# Nanobody recognition of a bacterial methylmalonyl-CoA mutase

Target, bacterial methylmalonyl-CoA mutase: MVKRTEQRIKVLVTKVGLDGHDRGIKVVASMLKEAGMEVLYLGMYQTPESIVRAAIDEDVDVIGLSYLSGEHLIFTPKIVEEMKKNGLEDILLIAGGTFPAEDIPTMEKMGIDKVFRAGTLTDEFVQYIVGNLKR

Starting nanobody, numbered sequentially along the chain: QVQLQESGGGLVQAGGSLRLSCKASGITVSDYTMTWYRQAPGKERELVALILETGRTNTVDSVKGRFTISRDNVQNTVYLEMNNLKPEDTAVYYCNALNVRLRLNYWGQGTQVTVSS

The predicted pose of the binder on its target:
Amino acid sequence: MVKRTEQRIKVLVTKVGLDGHDRGIKVVASMLKEAGMEVLYLGMYQTPESIVRAAIDEDVDVIGLSYLSGEHLIFTPKIVEEMKKNGLEDILLIAGGTFPAEDIPTMEKMGIDKVFRAGTLTDEFVQYIVGNLKR
Amino acid sequence: QVQLQESGGGLVQAGGSLRLSCKASGITVSDYTMTWYRQAPGKERELVALILETGRTNTVDSVKGRFTISRDNVQNTVYLEMNNLKPEDTAVYYCNALNVRLRLNYWGQGTQVTVSS
Repeated sequence: MVKRTEQRIKVLVTKVGLDGHDRGIKVVASMLKEAGMEVLYLGMYQTPESIVRAAIDEDVDVIGLSYLSGEHLIFTPKIVEEMKKNGLEDILLIAGGTFPAEDIPTMEKMGIDKVFRAGTLTDEFVQYIVGNLKR
Repeated sequence: QVQLQESGGGLVQAGGSLRLSCKASGITVSDYTMTWYRQAPGKERELVALILETGRTNTVDSVKGRFTISRDNVQNTVYLEMNNLKPEDTAVYYCNALNVRLRLNYWGQGTQVTVSS
């Protein structure tokens, strides 16, 4: 049996809701992989349930949510609730994308471990993930 | 024992230049992503520039064109060349060594940079 710390950090990266644009999230996924992480990219049109199912099936260390167009306050509590229902409180939950900076405290109060502003995603993601893994 | 020792900070007038050094012992800098961070009073620590194991660099937009990170593998030292310094660059600058695969994360003690107007 291989200890979790002897494996690469596994990150699930996904768009949430009806966002059909995937250009920026593919760049993030590629850069996390270059940094030495194992990355599962779910792509677009994911639901809270499909995200959590994938996180269970792939035994991930981190879920990274990419939001656009104001869906962040609707889907965040649904994703957090689905994770809690499935006993996944030990998975690091992070988010980025395009939304008002004033919503960041609300999203973190809802249960996201860290919310990143647009434009500073990849290098700050890597540092935060390594320093804050729950697993 | 791993140590990262920053040096080269100080007081400089706006428009001036400084070169920060981060000398490592107990690790080989080319096996790590080496990063400079800074923290101004009352603000969160922020990434400034990094150099990957491969030698590829990345620099944040606010200092791009003014700051350059480099590495000397023989002296086991990482540098931050800072040109055209501005008062907003005033901060404590920290060296960081990160190996993602081994989950190793080391910090230096920091060096003060103060830019007067």

All structures and binding effects described here were computed, not measured.

## Trial 1: R101→Y

The mutation R101→Y, in the binder's CDR3, lowered the predicted affinity. R101 had lain close to the like charge of target R8, so a neutral ring might have offered relief, yet the variant could not be placed reliably on the target. The contacts did not explain the loss, and the starting design remained the current lead.

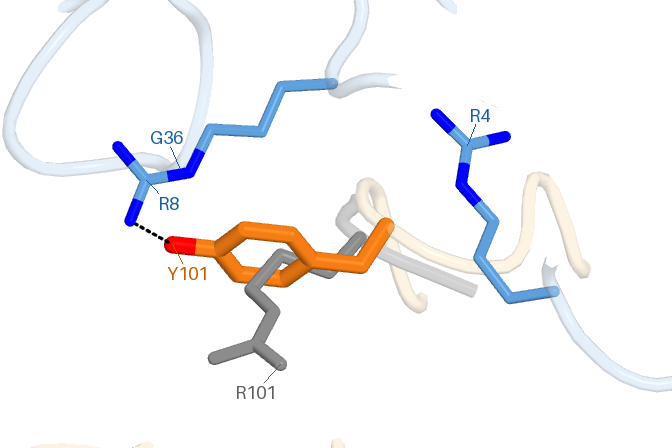
R101→Y near target R4, R8 and G36, with the old side chain gray, the new one orange and target residues blue. In every panel, a dashed line is a polar contact in that particular model; the text follows the consensus of the predictions, so the two can differ.

## Trial 2: L52→D

With L52→D in CDR2, the binder far outperformed the current lead in predicted binding. L52 had only grazed target E34, and the aspartate found no lasting partner. Elsewhere, however, binder R103 gained a salt bridge to target D61. The benefit may therefore have been indirect, perhaps through a small shift in how the nanobody sat. This variant became the current lead.

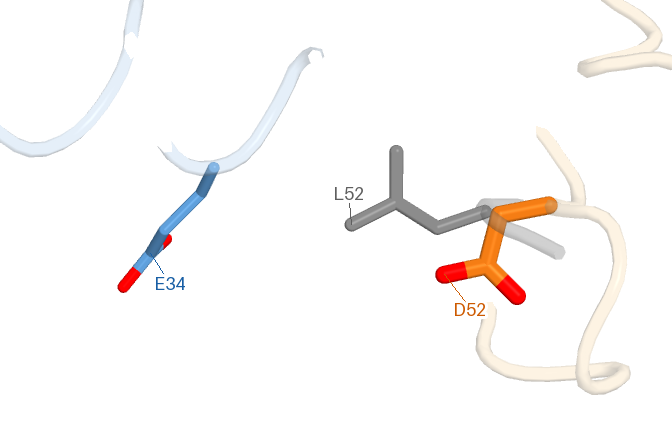
L52→D beside target E34.

## Trial 3: N96→T

The mutation N96→T, at the base of CDR3, greatly weakened predicted binding and was dropped. N96 had made only marginal contact with target Q127, too little to explain why the variant had no dependable binding mode. The asparagine may have supported the loop's shape in a way that the shorter, branched threonine could not.

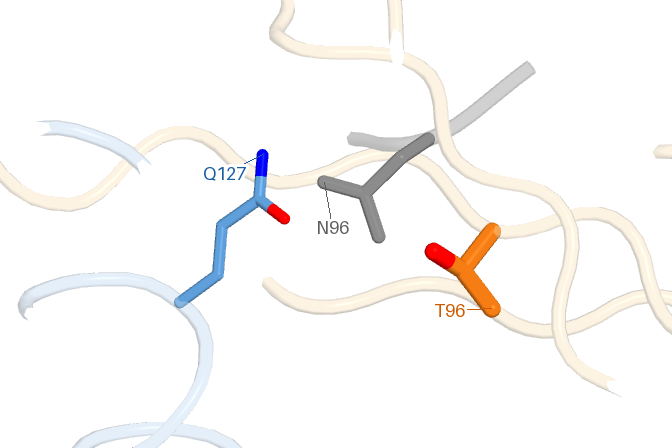
N96→T beside target Q127.

## Trial 4: R103→F

Upon R103→F in CDR3, the complex was predicted to form far less readily. The arginine had hydrogen-bonded to the backbone of target R4 and Q7, packed against T5, I9 and L133, and paired with D61. Phenylalanine offered a nonpolar surface but neither hydrogen-bond donors nor charge, which probably accounted for the loss of a well-defined complex. R103 was retained.

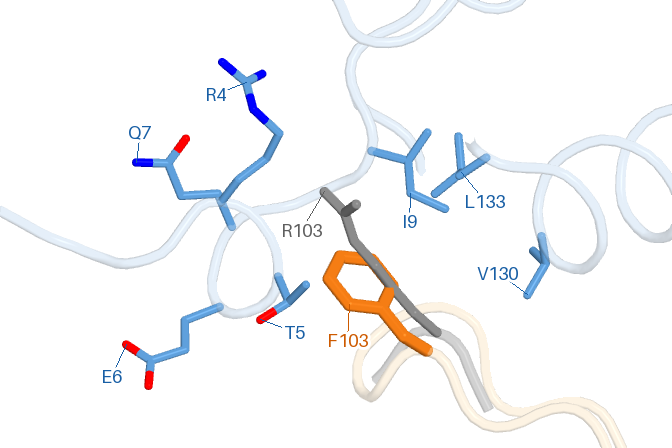
R103→F overlaid on the earlier design's pose, near target R4, Q7, I9 and L133.

## Trial 5: R103→Q

The R103→Q variant was predicted to bind much less strongly than the current lead and was set aside. Glutamine can donate hydrogen bonds, but it is shorter than arginine and cannot form a salt bridge with target D61. The model settled on no clear arrangement, suggesting that polarity alone was insufficient here.

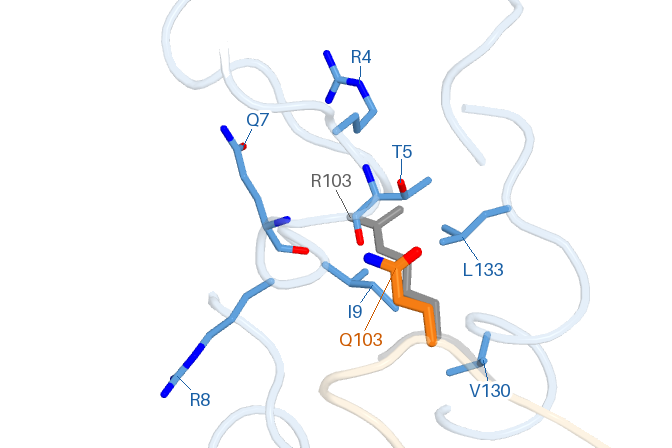
R103→Q overlaid on the earlier design's pose, near target R4, Q7, R8 and I9.

## Trial 6: V100→W and R103→H

For the variant with V100→W and R103→H, both in CDR3, computed affinity fell sharply. V100 had rested against target A35, G36, M37 and V130, a largely nonpolar patch that tryptophan may have overcrowded. Histidine, short and mostly uncharged, was unlikely to reproduce the contacts of R103. The docking became uncertain, and the pair was discarded without revealing each mutation's share of the loss.

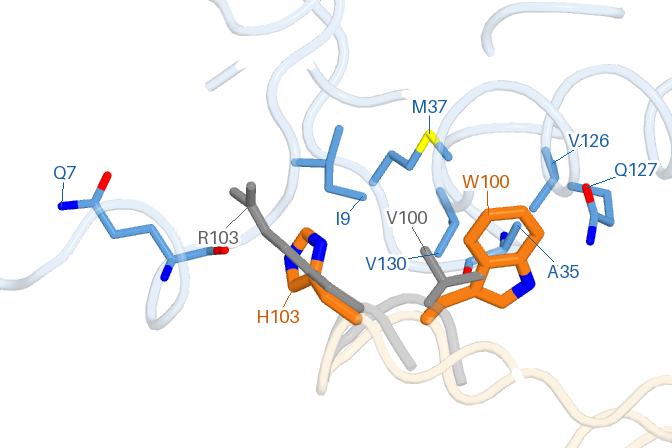
V100→W and R103→H overlaid on the earlier design's pose, near target Q7, I9, A35, M37 and V130.

## Trial 7: R103→G

The mutation R103→G caused a large drop in predicted affinity and was not kept. Glycine removed the side chain that had linked the target's N-terminal backbone to D61, and no credible placement emerged. Since a ring, an amide and no side chain all fared badly, arginine's combination of reach, donors and charge appeared to be what mattered.

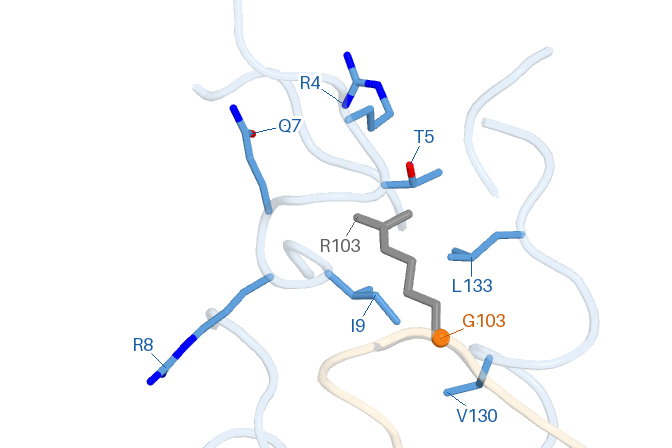
R103→G overlaid on the earlier design's pose, near target R4, Q7, I9 and L133.

## Trial 8: L50→S

With L50→S in CDR2, the binder fell far short of the current lead in predicted binding. L50 had packed against D123, on a target helix, whereas the serine variant lacked a reliable fit. Although its partner was charged, this position seemed to need leucine's nonpolar bulk more than a small hydroxyl group. L50 stayed.

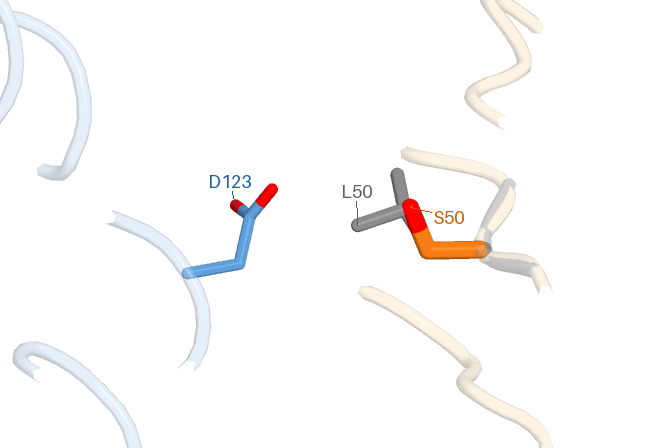
L50→S overlaid on the earlier design's pose, beside target D123.

## Trial 9: V100→G and L104→Y

Together, the CDR3 mutations V100→G and L104→Y severely impaired predicted binding. Glycine gave up the side chain that had covered the patch around target M37 and probably loosened the loop. Tyrosine added bulk where L104 had merely brushed target V130. Either could have left the complex ill-defined, and neither was carried forward.

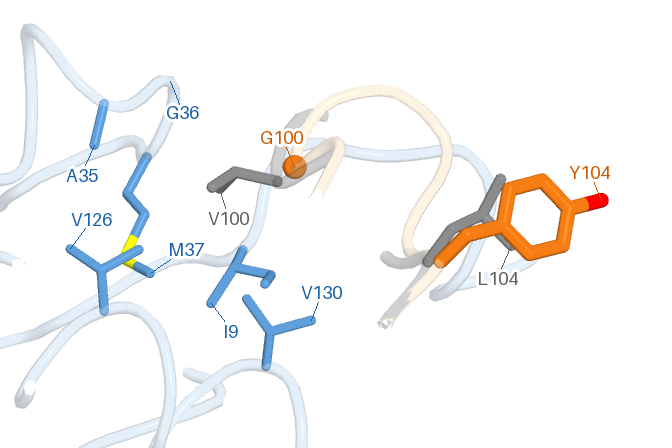
V100→G and L104→Y overlaid on the earlier design's pose, near target A35, G36, M37 and V130.

## Trial 10: N58→Q and L98→R

Upon N58→Q in CDR2 and L98→R in CDR3, the modelled complex formed much less readily. N58 had been in faint contact with target D123, while L98 had packed against Q127 and V130 on the same helix. A long, charged arginine may have suited that surface poorly, but the lengthened amide at 58 could also have contributed. The variant had no trustworthy orientation, and the current lead stood.

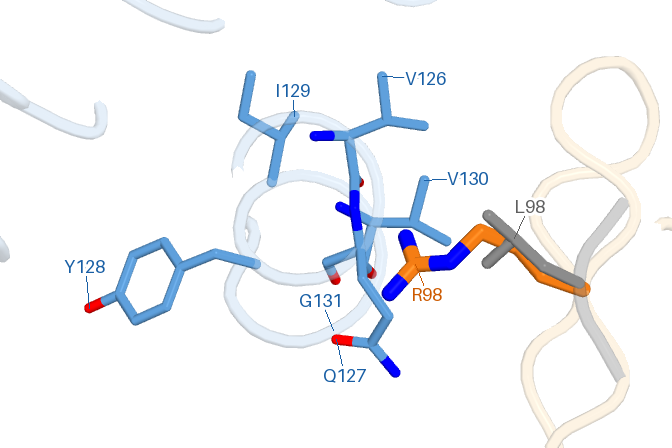
L98→R overlaid on the earlier design's pose, near target V126, Q127, V130 and G131.

## Trial 11: L98→T

The L98→T variant was predicted to bind more strongly and became the current lead. Leucine had only packed against target Q127 and V130. Threonine kept the packing and added a hydrogen bond to Q127, its hydroxyl and methyl groups apparently suiting a site that was part polar and part nonpolar.

The surroundings adjusted too. Binder R56 gained a salt bridge to target D123, R103 hydrogen-bonded to the backbone of target R8, and binder L47 shifted its packing from D123 to Q127. Binder Y37 and R101 lost their packing against target Q127 and R8, respectively.

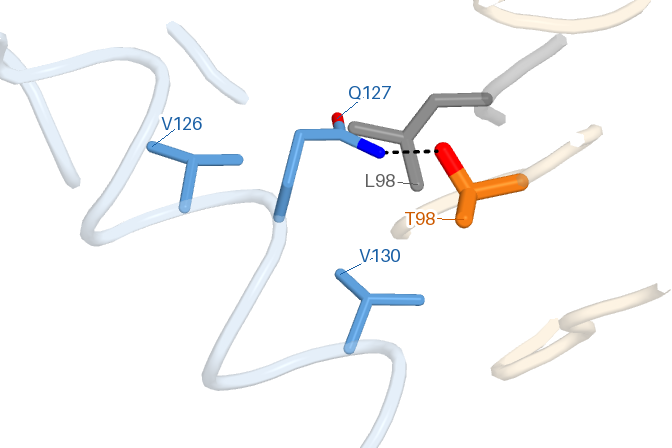
L98→T beside target V126, Q127 and V130.

## Trial 12: L102→R

For the CDR3 variant L102→R, predicted affinity stayed about level. Leucine and arginine alike only skimmed target T5, so this side chain seemed to matter little to the interface. The current lead was unchanged.

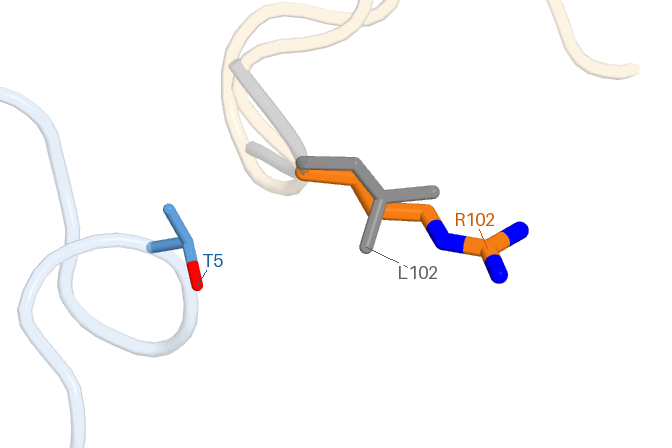
L102→R beside target T5.

## Trial 13: N99→H and L102→R

Combining N99→H and L102→R in CDR3 raised the predicted affinity, and both entered the current lead. H99 touched target V130 as lightly as the asparagine had, R102 kept no consistent contact, and binder R101 regained its packing against target R8. Because L102→R alone had been neutral, the gain pointed to H99, by itself or together with R102. Its direct contacts offered no explanation, though it may have influenced the loop's conformation.

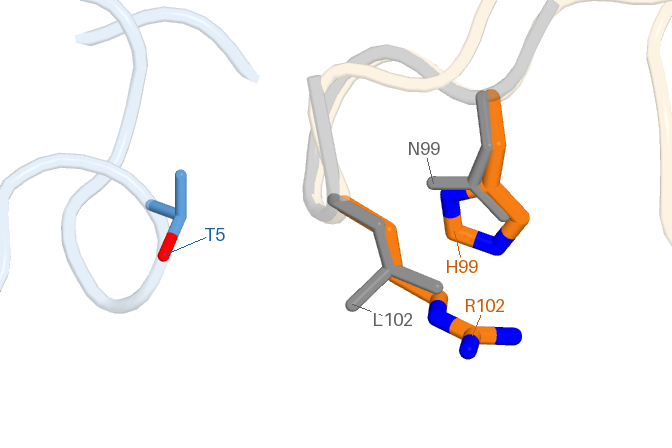
N99→H and L102→R, with target T5.

## Trial 14: R103→Y and N105→Q

With R103→Y and N105→Q in CDR3, the binder was computed to perform far below the current lead, and both were rejected. Tyrosine could not supply arginine's salt bridge to target D61 and was unlikely to match its hydrogen bonds to the backbone of R4, Q7 and R8. Glutamine lengthened a side chain that had packed against target G131. No firm binding mode resulted. Earlier trials made the loss of R103 a plausible cause, leaving the effect of Q105 unknown.

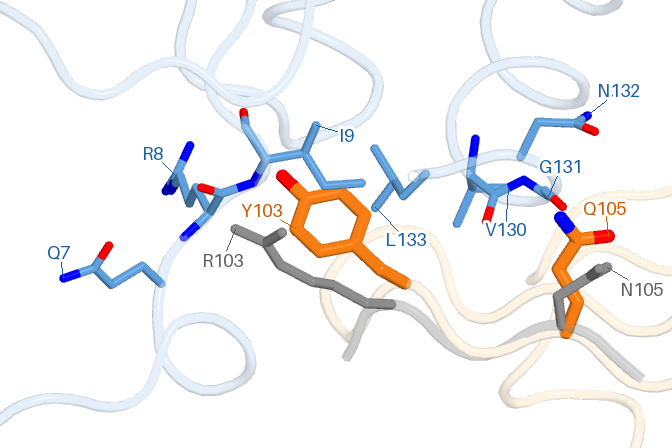
R103→Y and N105→Q overlaid on the earlier design's pose, near target Q7, R8, I9, G131 and L133.

## Trial 15: T98→L and R103→Q

The pair T98→L and R103→Q markedly reduced predicted binding and was not adopted. Leucine removed the hydroxyl that had bonded to target Q127, and glutamine removed the charge that had paired with D61. The variant's position on the target was unresolved. Both residues had been the poorer choice in earlier single comparisons, so both may have contributed.

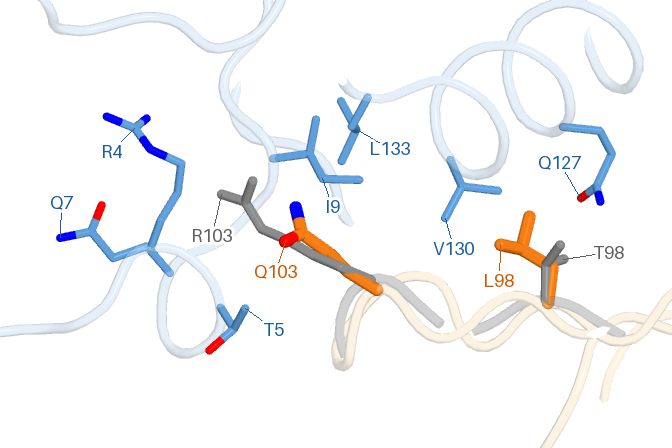
T98→L and R103→Q overlaid on the earlier design's pose, near target R4, Q7, I9, Q127 and V130.

## What the target wants from a binder

The best design came from trial 13 and carried L52→D, L98→T, N99→H and L102→R. It was predicted to bind far better than the starting nanobody, with a confidently modelled interface.

Final sequence: QVQLQESGGGLVQAGGSLRLSCKASGITVSDYTMTWYRQAPGKERELVALIDETGRTNTVDSVKGRFTISRDNVQNTVYLEMNNLKPEDTAVYYCNATHVRRRLNYWGQGTQVTVSS

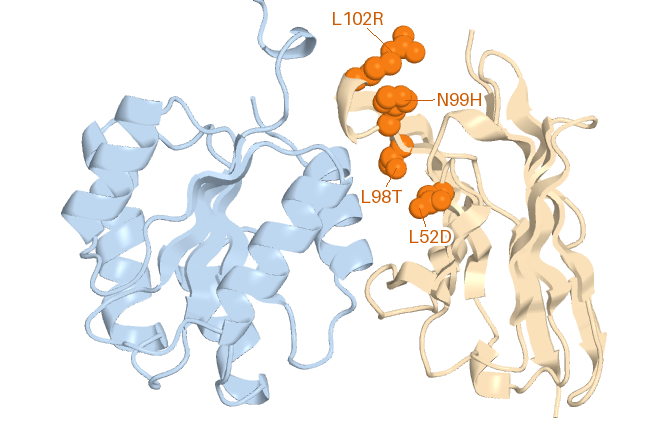
The final complex, with the target pale blue, the binder pale orange and side chains that differ from the start as orange spheres.

Above all, the predictions favored arginine at binder position 103, which bonded to the backbone of target R4, Q7 and R8, packed against I9 and L133, and paired with D61. Along the target helix, they favored a small hydroxyl-bearing residue at 98 for Q127 and V130, and nonpolar bulk at 50 against D123. In the final model, binder R56 and N58 gave D123 a salt bridge and a hydrogen bond, while L47 packed against target E124 and Q127. Binder V100 covered target G36 and M37, and N105 met G131, although neither was mutated alone.

The predictions also favored D52, and H99 alongside R102, despite their scant direct contact. They argued against replacing R103, shrinking L50 to serine, or exchanging N96 for threonine or R101 for tyrosine. A faint contact or a nearby like charge did not mean that a residue could safely be changed.